# Shaping a nanobody against a Sphingobacteriaceae response regulator

The starting design is a nanobody that lays CDR2 and CDR3 against helices and neighbouring loops of its target, a response regulator from Sphingobacteriaceae. All structures and binding effects here are computed, not measured.

Target: MAKRILILDDDKDILYFCSIISEELGLEVETSNTTEDIVSQVQAKSPDIILLDNWMPGPGGLKSIALLKGDVRFKHIPIIFFSANNDFDKIAQNSQADVYLKKPFDVTELEQVILKQLNL

Starting design: QVQLVESGGGSVQAGGSLRLSCAASGKTEFKGTVGWFRQAPGKEREGVAALYTGLEATYYADSVKGRFTVSLDNAKNTVYLQMNSLKPEDTALYYCAADDGFDLFPKFEVDPAYWGQGTQVTVSA

Folding the sequences together gives this model.
Amino acid sequence: MAKRILILDDDKDILYFCSIISEELGLEVETSNTTEDIVSQVQAKSPDIILLDNWMPGPGGLKSIALLKGDVRFKHIPIIFFSANNDFDKIAQNSQADVYLKKPFDVTELEQVILKQLNL
Amino acid sequence: QVQLVESGGGSVQAGGSLRLSCAASGKTEFKGTVGWFRQAPGKEREGVAALYTGLEATYYADSVKGRFTVSLDNAKNTVYLQMNSLKPEDTALYYCAADDGFDLFPKFEVDPAYWGQGTQVTVSA
């Protein structure tokens, strides 16, 4: 079965762009434009990896990471976290994400990170 | 009709730098993807770099990563390719290319909608 990625970003162009990249890697793609009820979303969508933007409606990226890593059912799902936030380095150092990507990002770098986290 | 016009090509010794420019004639704001291809004599055309405008994402071929930088000046509607630490293997005809979509050229084999005529870069040993 193909691996599944859940992409969370409130920018629909980013969702589309990352979906194309993920589909070209052979992944099944689920998208969301909000972190509302993130634990329920993850339970319903059963992703193998999560790509998460920092600035979003709902609790936001950092709180979403903490919620998922605090849940024994989902704490092992890799989370890739990225943002163009000016305080990115401080936010990244204080988060529990598995990988941090600063925007602007290289497409090949994103692909390599996804594949590494999925052991592909 | 949109035409892409490259400039900045020339001859340089290995280790040198060149900056290529690409301006749109007929004035259209760059939207979607803008990037650079190159073709050396006797070789297939290859993608070099791209900027996915508004998405804060770029692409670089492995052979140029760390040496080349693509950028956009919105005020001038001009795309640049800064080429540093040039090698004889970088000798090629360089083309600017653009498309209104994000079909991930040049990383994937998708032809852009607009092409420039090319500017020659020659790097001497």

Numbering is sequential along each chain, not by an antibody scheme. The binder's Y52, L55, A57 and L104 gather around target F17, while its E56 and T58 form backbone hydrogen bonds with target F105. Each design alters the parent sequence, meaning the best binder so far.

## CDR2 and CDR3 across the site

Problem: G54R replaces a CDR2 glycine that has no stable target contact. Would it make the binder better?

Solution: Probably, yes. R54 forms a salt bridge with target D13, which likely outweighs the lost contact between binder L104 and target I20. G54R joins the parent sequence.

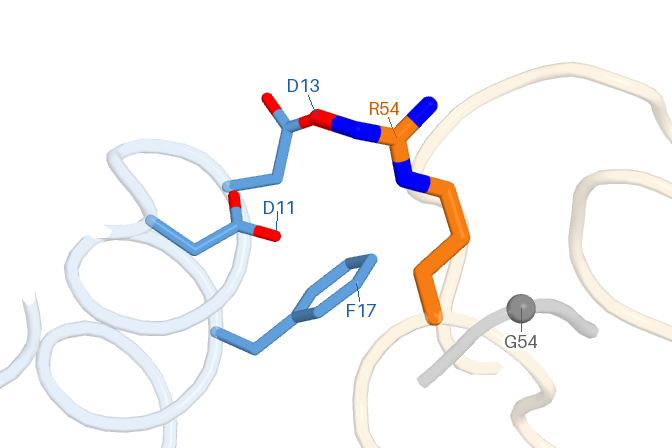
G54R near target D11, D13 and F17, with the old side chain gray, the new one orange and target residues blue. In every panel, a dashed line is a polar contact in that particular model; only those that persist from model to model count as bonds in the text.

Problem: Binder A57 rests on target F105, and F102 in CDR3 on target D13, Y16 and F17. Is A57S+F102D likely to reinforce the interaction?

Solution: No, it is predicted to undermine it. S57 keeps its contact, but D102 trades packing for a backbone hydrogen bond to target Y16, and the pose shifts. Losing the ring may be the cost, though neither substitution is tested alone.

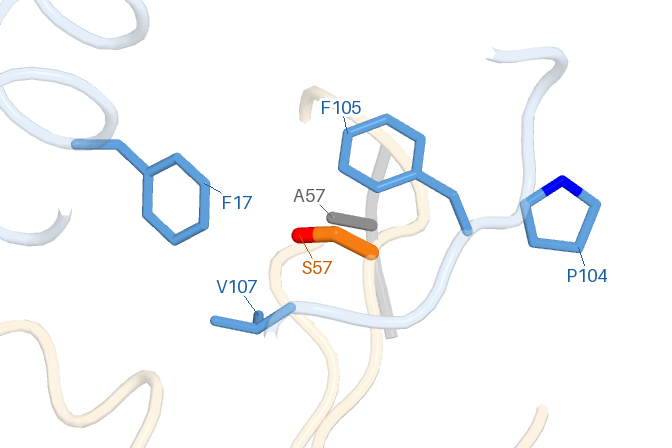
A57S near target F17, F105 and V107.

Problem: K107 in CDR3 lies against target V107 and forms a salt bridge with target E111. Is K107E something I'd regret ordering?

Solution: Probably; predicted binding gets far worse. No reliable pose emerges, plausibly because the glutamate repels target E111.

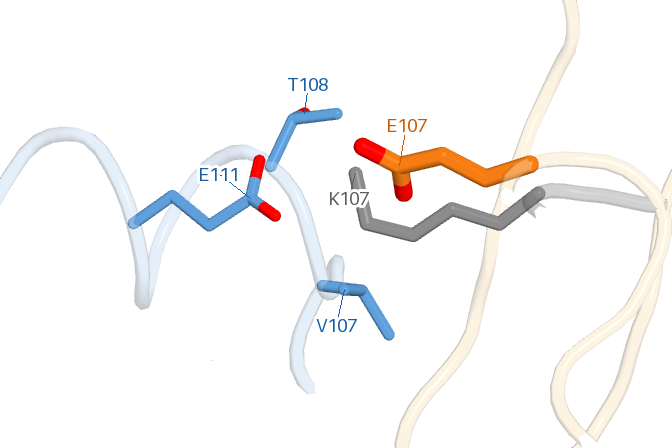
K107E near target V107, T108 and E111.

Problem: Binder L55 touches target I14, F17 and F105, and A57 shares the last of these. Which binds more strongly, L55Y+A57L or the parent sequence?

Solution: The parent sequence, by a wide predicted margin. The variant finds no convincing placement. Two larger side chains may crowd this surface, but their effects cannot be separated here.

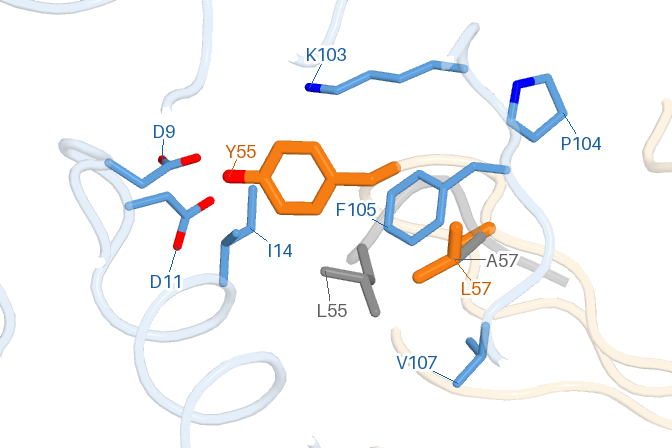
L55Y+A57L laid onto the earlier design's pose, near target I14, F105 and V107.

## Charged residues at the interface

Problem: Binder R54 pairs with target D13. Is R54L neutral for binding?

Solution: No, it is predicted to be detrimental. Leucine still touches target D13 but cannot form a salt bridge, suggesting that charge matters beyond simply filling the space.

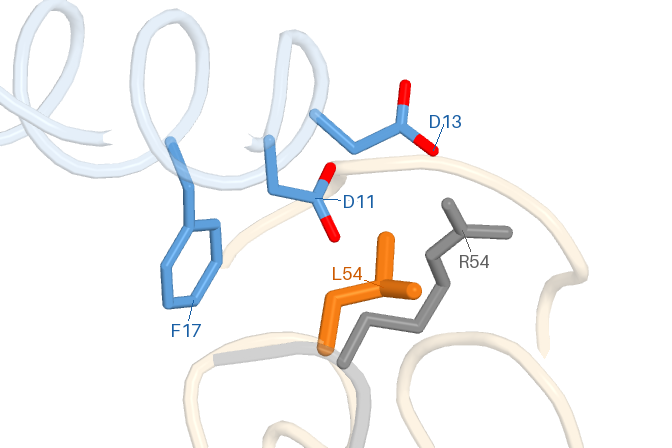
R54L near target D11, D13 and F17.

Problem: R54E reverses the charge of the same arginine facing target D13. Would it make the binder better?

Solution: Probably not; it looks far worse, with no dependable pose. Repulsion from target D11 and D13 would explain why glutamate costs more than leucine.

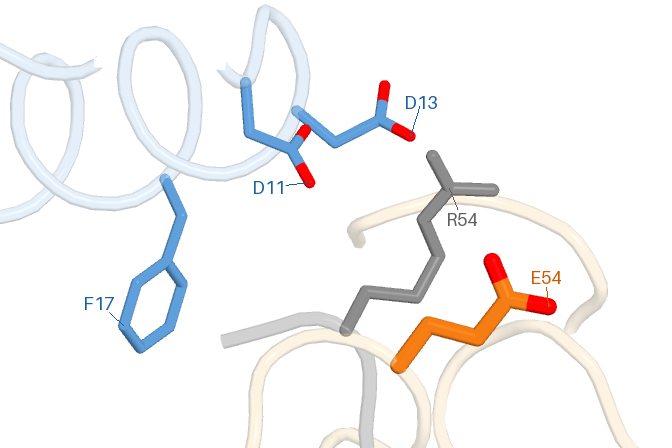
R54E near target D11, D13 and F17.

Problem: K107T replaces the lysine touching target V107 and E111 with a short, uncharged residue. Is the interaction likely to be reinforced?

Solution: No, it is predicted to be severely undermined, and the binder cannot be placed reliably. Since threonine and glutamate both fare badly, the lysine's positive charge or reach probably matters in itself.

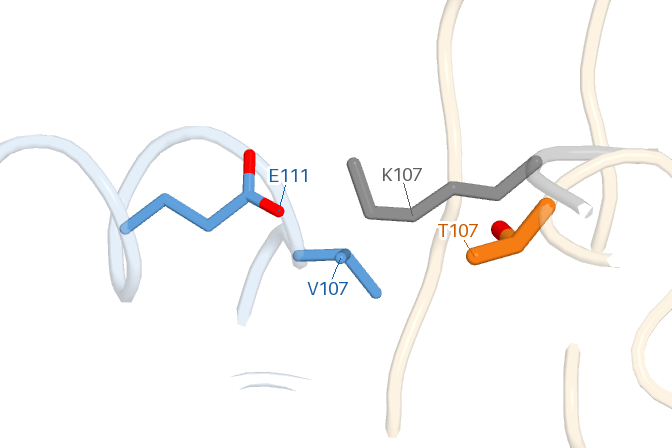
K107T near target V107 and E111.

## Around target I14 and F17

Problem: Y52 in CDR2 leans on target V107, and Y52F removes its hydroxyl. Would I regret ordering it?

Solution: No, predicted binding improves. F52 settles against target D13, I14 and F17, and binder R54 adds a salt bridge to target D11. Without the hydroxyl, the ring probably fits this largely nonpolar spot more easily. The parent sequence now carries G54R+Y52F.

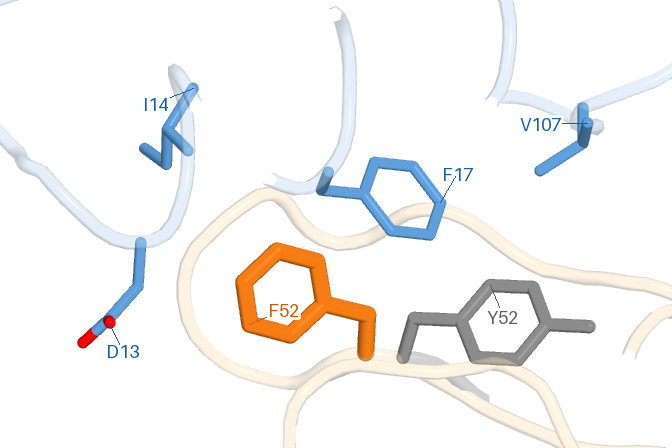
Y52F near target D13, I14, F17 and V107.

Problem: Binder L55 now nestles among target I14, F17, F82 and F105. Which binds more strongly, L55Y or the parent sequence?

Solution: The parent sequence is predicted to bind far more strongly. Y55 touches only target D13 and F17, binder F52 loses target D13 and I14, and the bridge to target D11 disappears. The hydrophobic pocket seems to reject tyrosine's size or its hydroxyl.

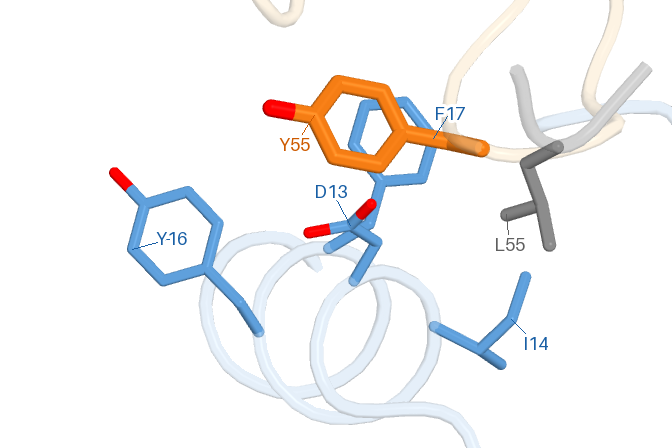
L55Y near target D13, I14 and F17, with the old binder laid onto the new pose.

Problem: L55F replaces that same leucine amid target I14, F17, F82 and F105. Is it a neutral change?

Solution: Yes, computed binding is about the same, so the parent sequence stays. F55 keeps those contacts and adds target C18 and K103, without evident benefit. Because a ring fits, tyrosine's difficulty is probably its hydroxyl.

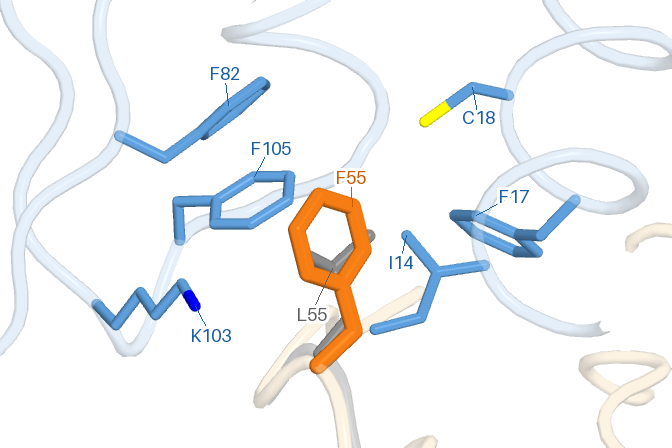
L55F among target I14, F17, C18, F82, K103 and F105.

## Along the target helix from D13 to I21

Problem: F108 in CDR3 covers target I20 and I21. Would F108K make the binder better?

Solution: Probably not; it looks much worse. K108 makes no lasting contact, and binder F52 and R54 lose some of theirs. A charged side chain is likely a poor partner for two isoleucines.

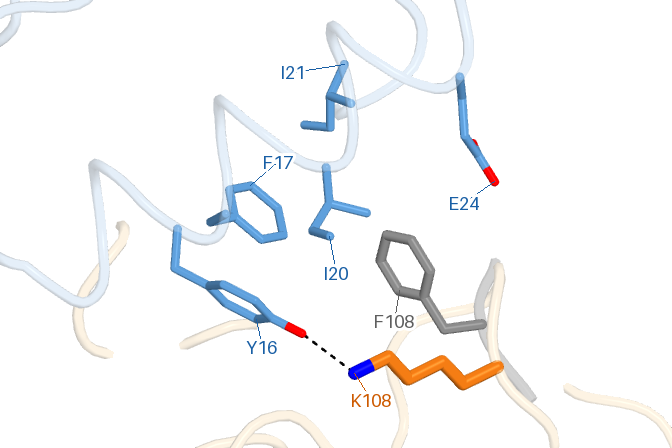
F108K near target I20, I21 and E24.

Problem: Binder F52 sits against target D13, I14 and F17. Is F52W likely to reinforce the interaction?

Solution: No, the modelled interaction is greatly weakened. W52 retains only target F17, suggesting that the larger ring cannot sit where phenylalanine does.

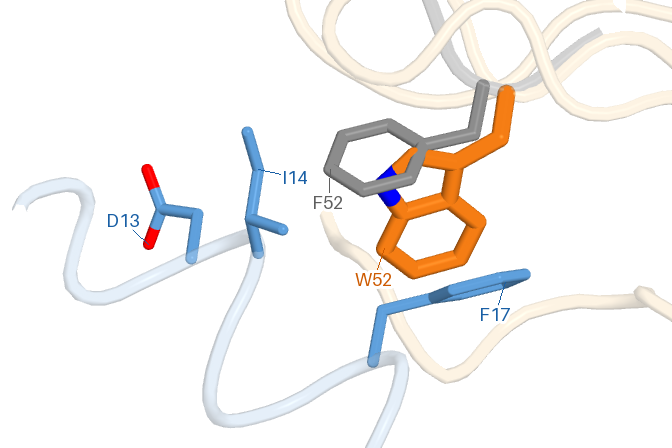
F52W near target D13, I14 and F17.

Problem: L104 in CDR3 spans target F17 and V107. Is L104S an order I'd regret?

Solution: Probably; binding is expected to worsen. S104 has no persistent target contact, presumably being too short and polar to bridge these hydrophobic residues.

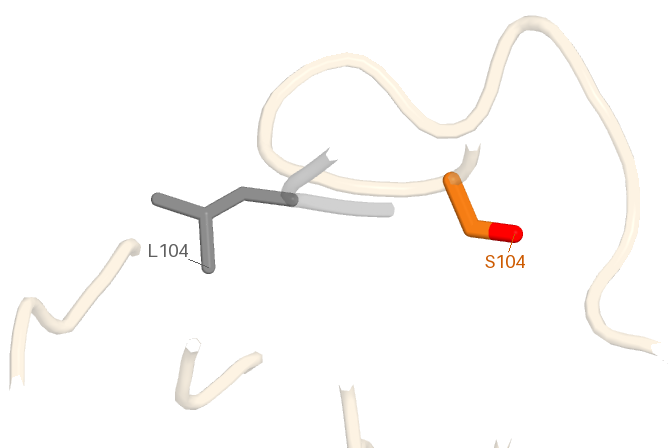
L104S with the old binder laid onto the new pose and no target residue close enough to draw.

Problem: F52N puts an amide in place of the ring touching target D13, I14 and F17. Which binds more strongly, this design or the parent sequence?

Solution: The prediction heavily favors the parent sequence. N52 only grazes target F17, and new contacts from binder R54 and F108 apparently cannot replace the ring's packing.

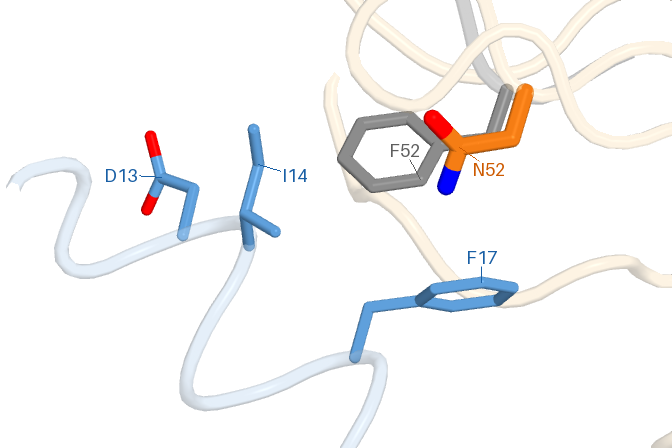
F52N near target D13, I14 and F17.

Problem: Binder L104 meets target F17 and V107, while binder F108 meets target I20 and I21. Is L104V+F108S neutral for binding?

Solution: No, it is predicted to be highly detrimental. Neither new residue stays in contact, and binder F52 slips off target D13 and I14. Lost hydrophobic bulk is the likely cause, though each substitution's share is unknown.

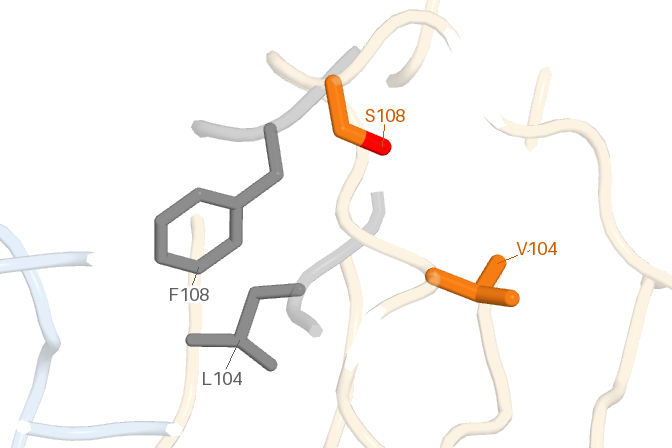
L104V+F108S with the old binder laid onto the new pose and no target residue close enough to draw.

## CDR2 beside the target's F105 loop

Problem: Binder L55 occupies the pocket of target I14, F17, F82 and F105. Would L55P make the binder better?

Solution: Probably not; it looks far worse. P55 no longer reaches target F82, and binder F52 loses target D13 and I14. Proline probably underfills the pocket and may distort CDR2.

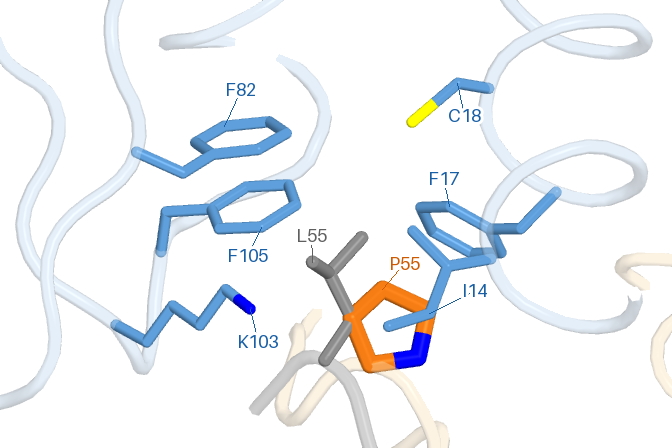
L55P near target I14, F17, F82 and F105.

Problem: Binder L55 fills that pocket, while E56 lies against target K103 and P104 and hydrogen-bonds to target F105, backbone to backbone. Is L55F+E56G likely to reinforce the interaction?

Solution: Yes, it is predicted to, and both substitutions are kept. F55 again adds target C18 and K103, while G56 retains only the backbone bond. Since L55F alone looks neutral, the gain points to E56G, at least alongside F55. The contacts do not explain it, though glycine's flexibility may help the loop settle.

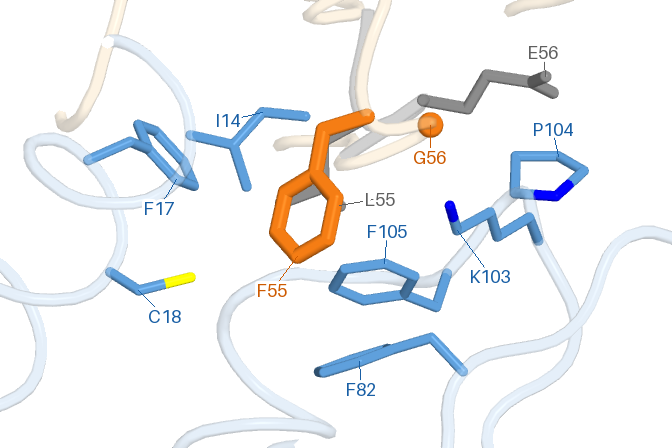
L55F+E56G near target C18, F82, K103, P104 and F105.

## The whole interface

The best design carries Y52F+G54R+L55F+E56G. It is predicted to bind far better than the start, with moderate confidence in its modelled interface.

Final design: QVQLVESGGGSVQAGGSLRLSCAASGKTEFKGTVGWFRQAPGKEREGVAALFTRFGATYYADSVKGRFTVSLDNAKNTVYLQMNSLKPEDTALYYCAADDGFDLFPKFEVDPAYWGQGTQVTVSA

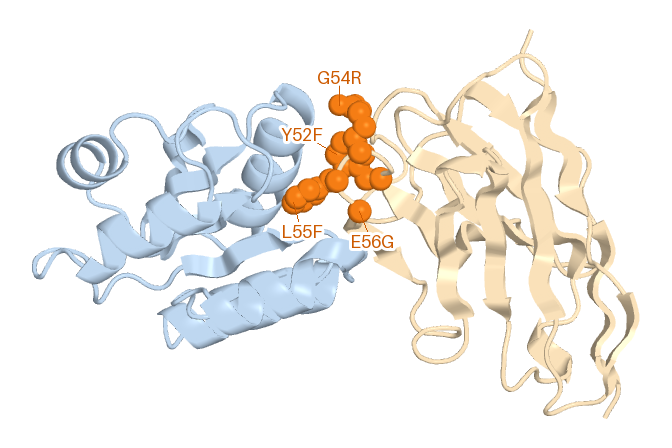
The final complex, with the target pale blue, the binder pale orange and side chains that differ from the start as orange spheres.

The predictions favor an interface carried by CDR2. They prefer phenylalanine at 52 against target I14 and F17, arginine at 54 beside target D11 and D13, and leucine or phenylalanine at 55 in the pocket reaching target F82. Glycine at 56 suits F55, and the backbones of binder residues 56 and 58 hydrogen-bond to target F105.

In CDR3, they favor keeping lysine at 107 and large hydrophobic residues at 104 and 108, although these make no steady contacts in the final model. There, the binder's F102 and its own F105 both rest on target F17.

The predictions argue against acids at binder positions 54 and 107, tryptophan or asparagine at 52, tyrosine or proline at 55, and small or charged replacements for CDR3's hydrophobic side chains.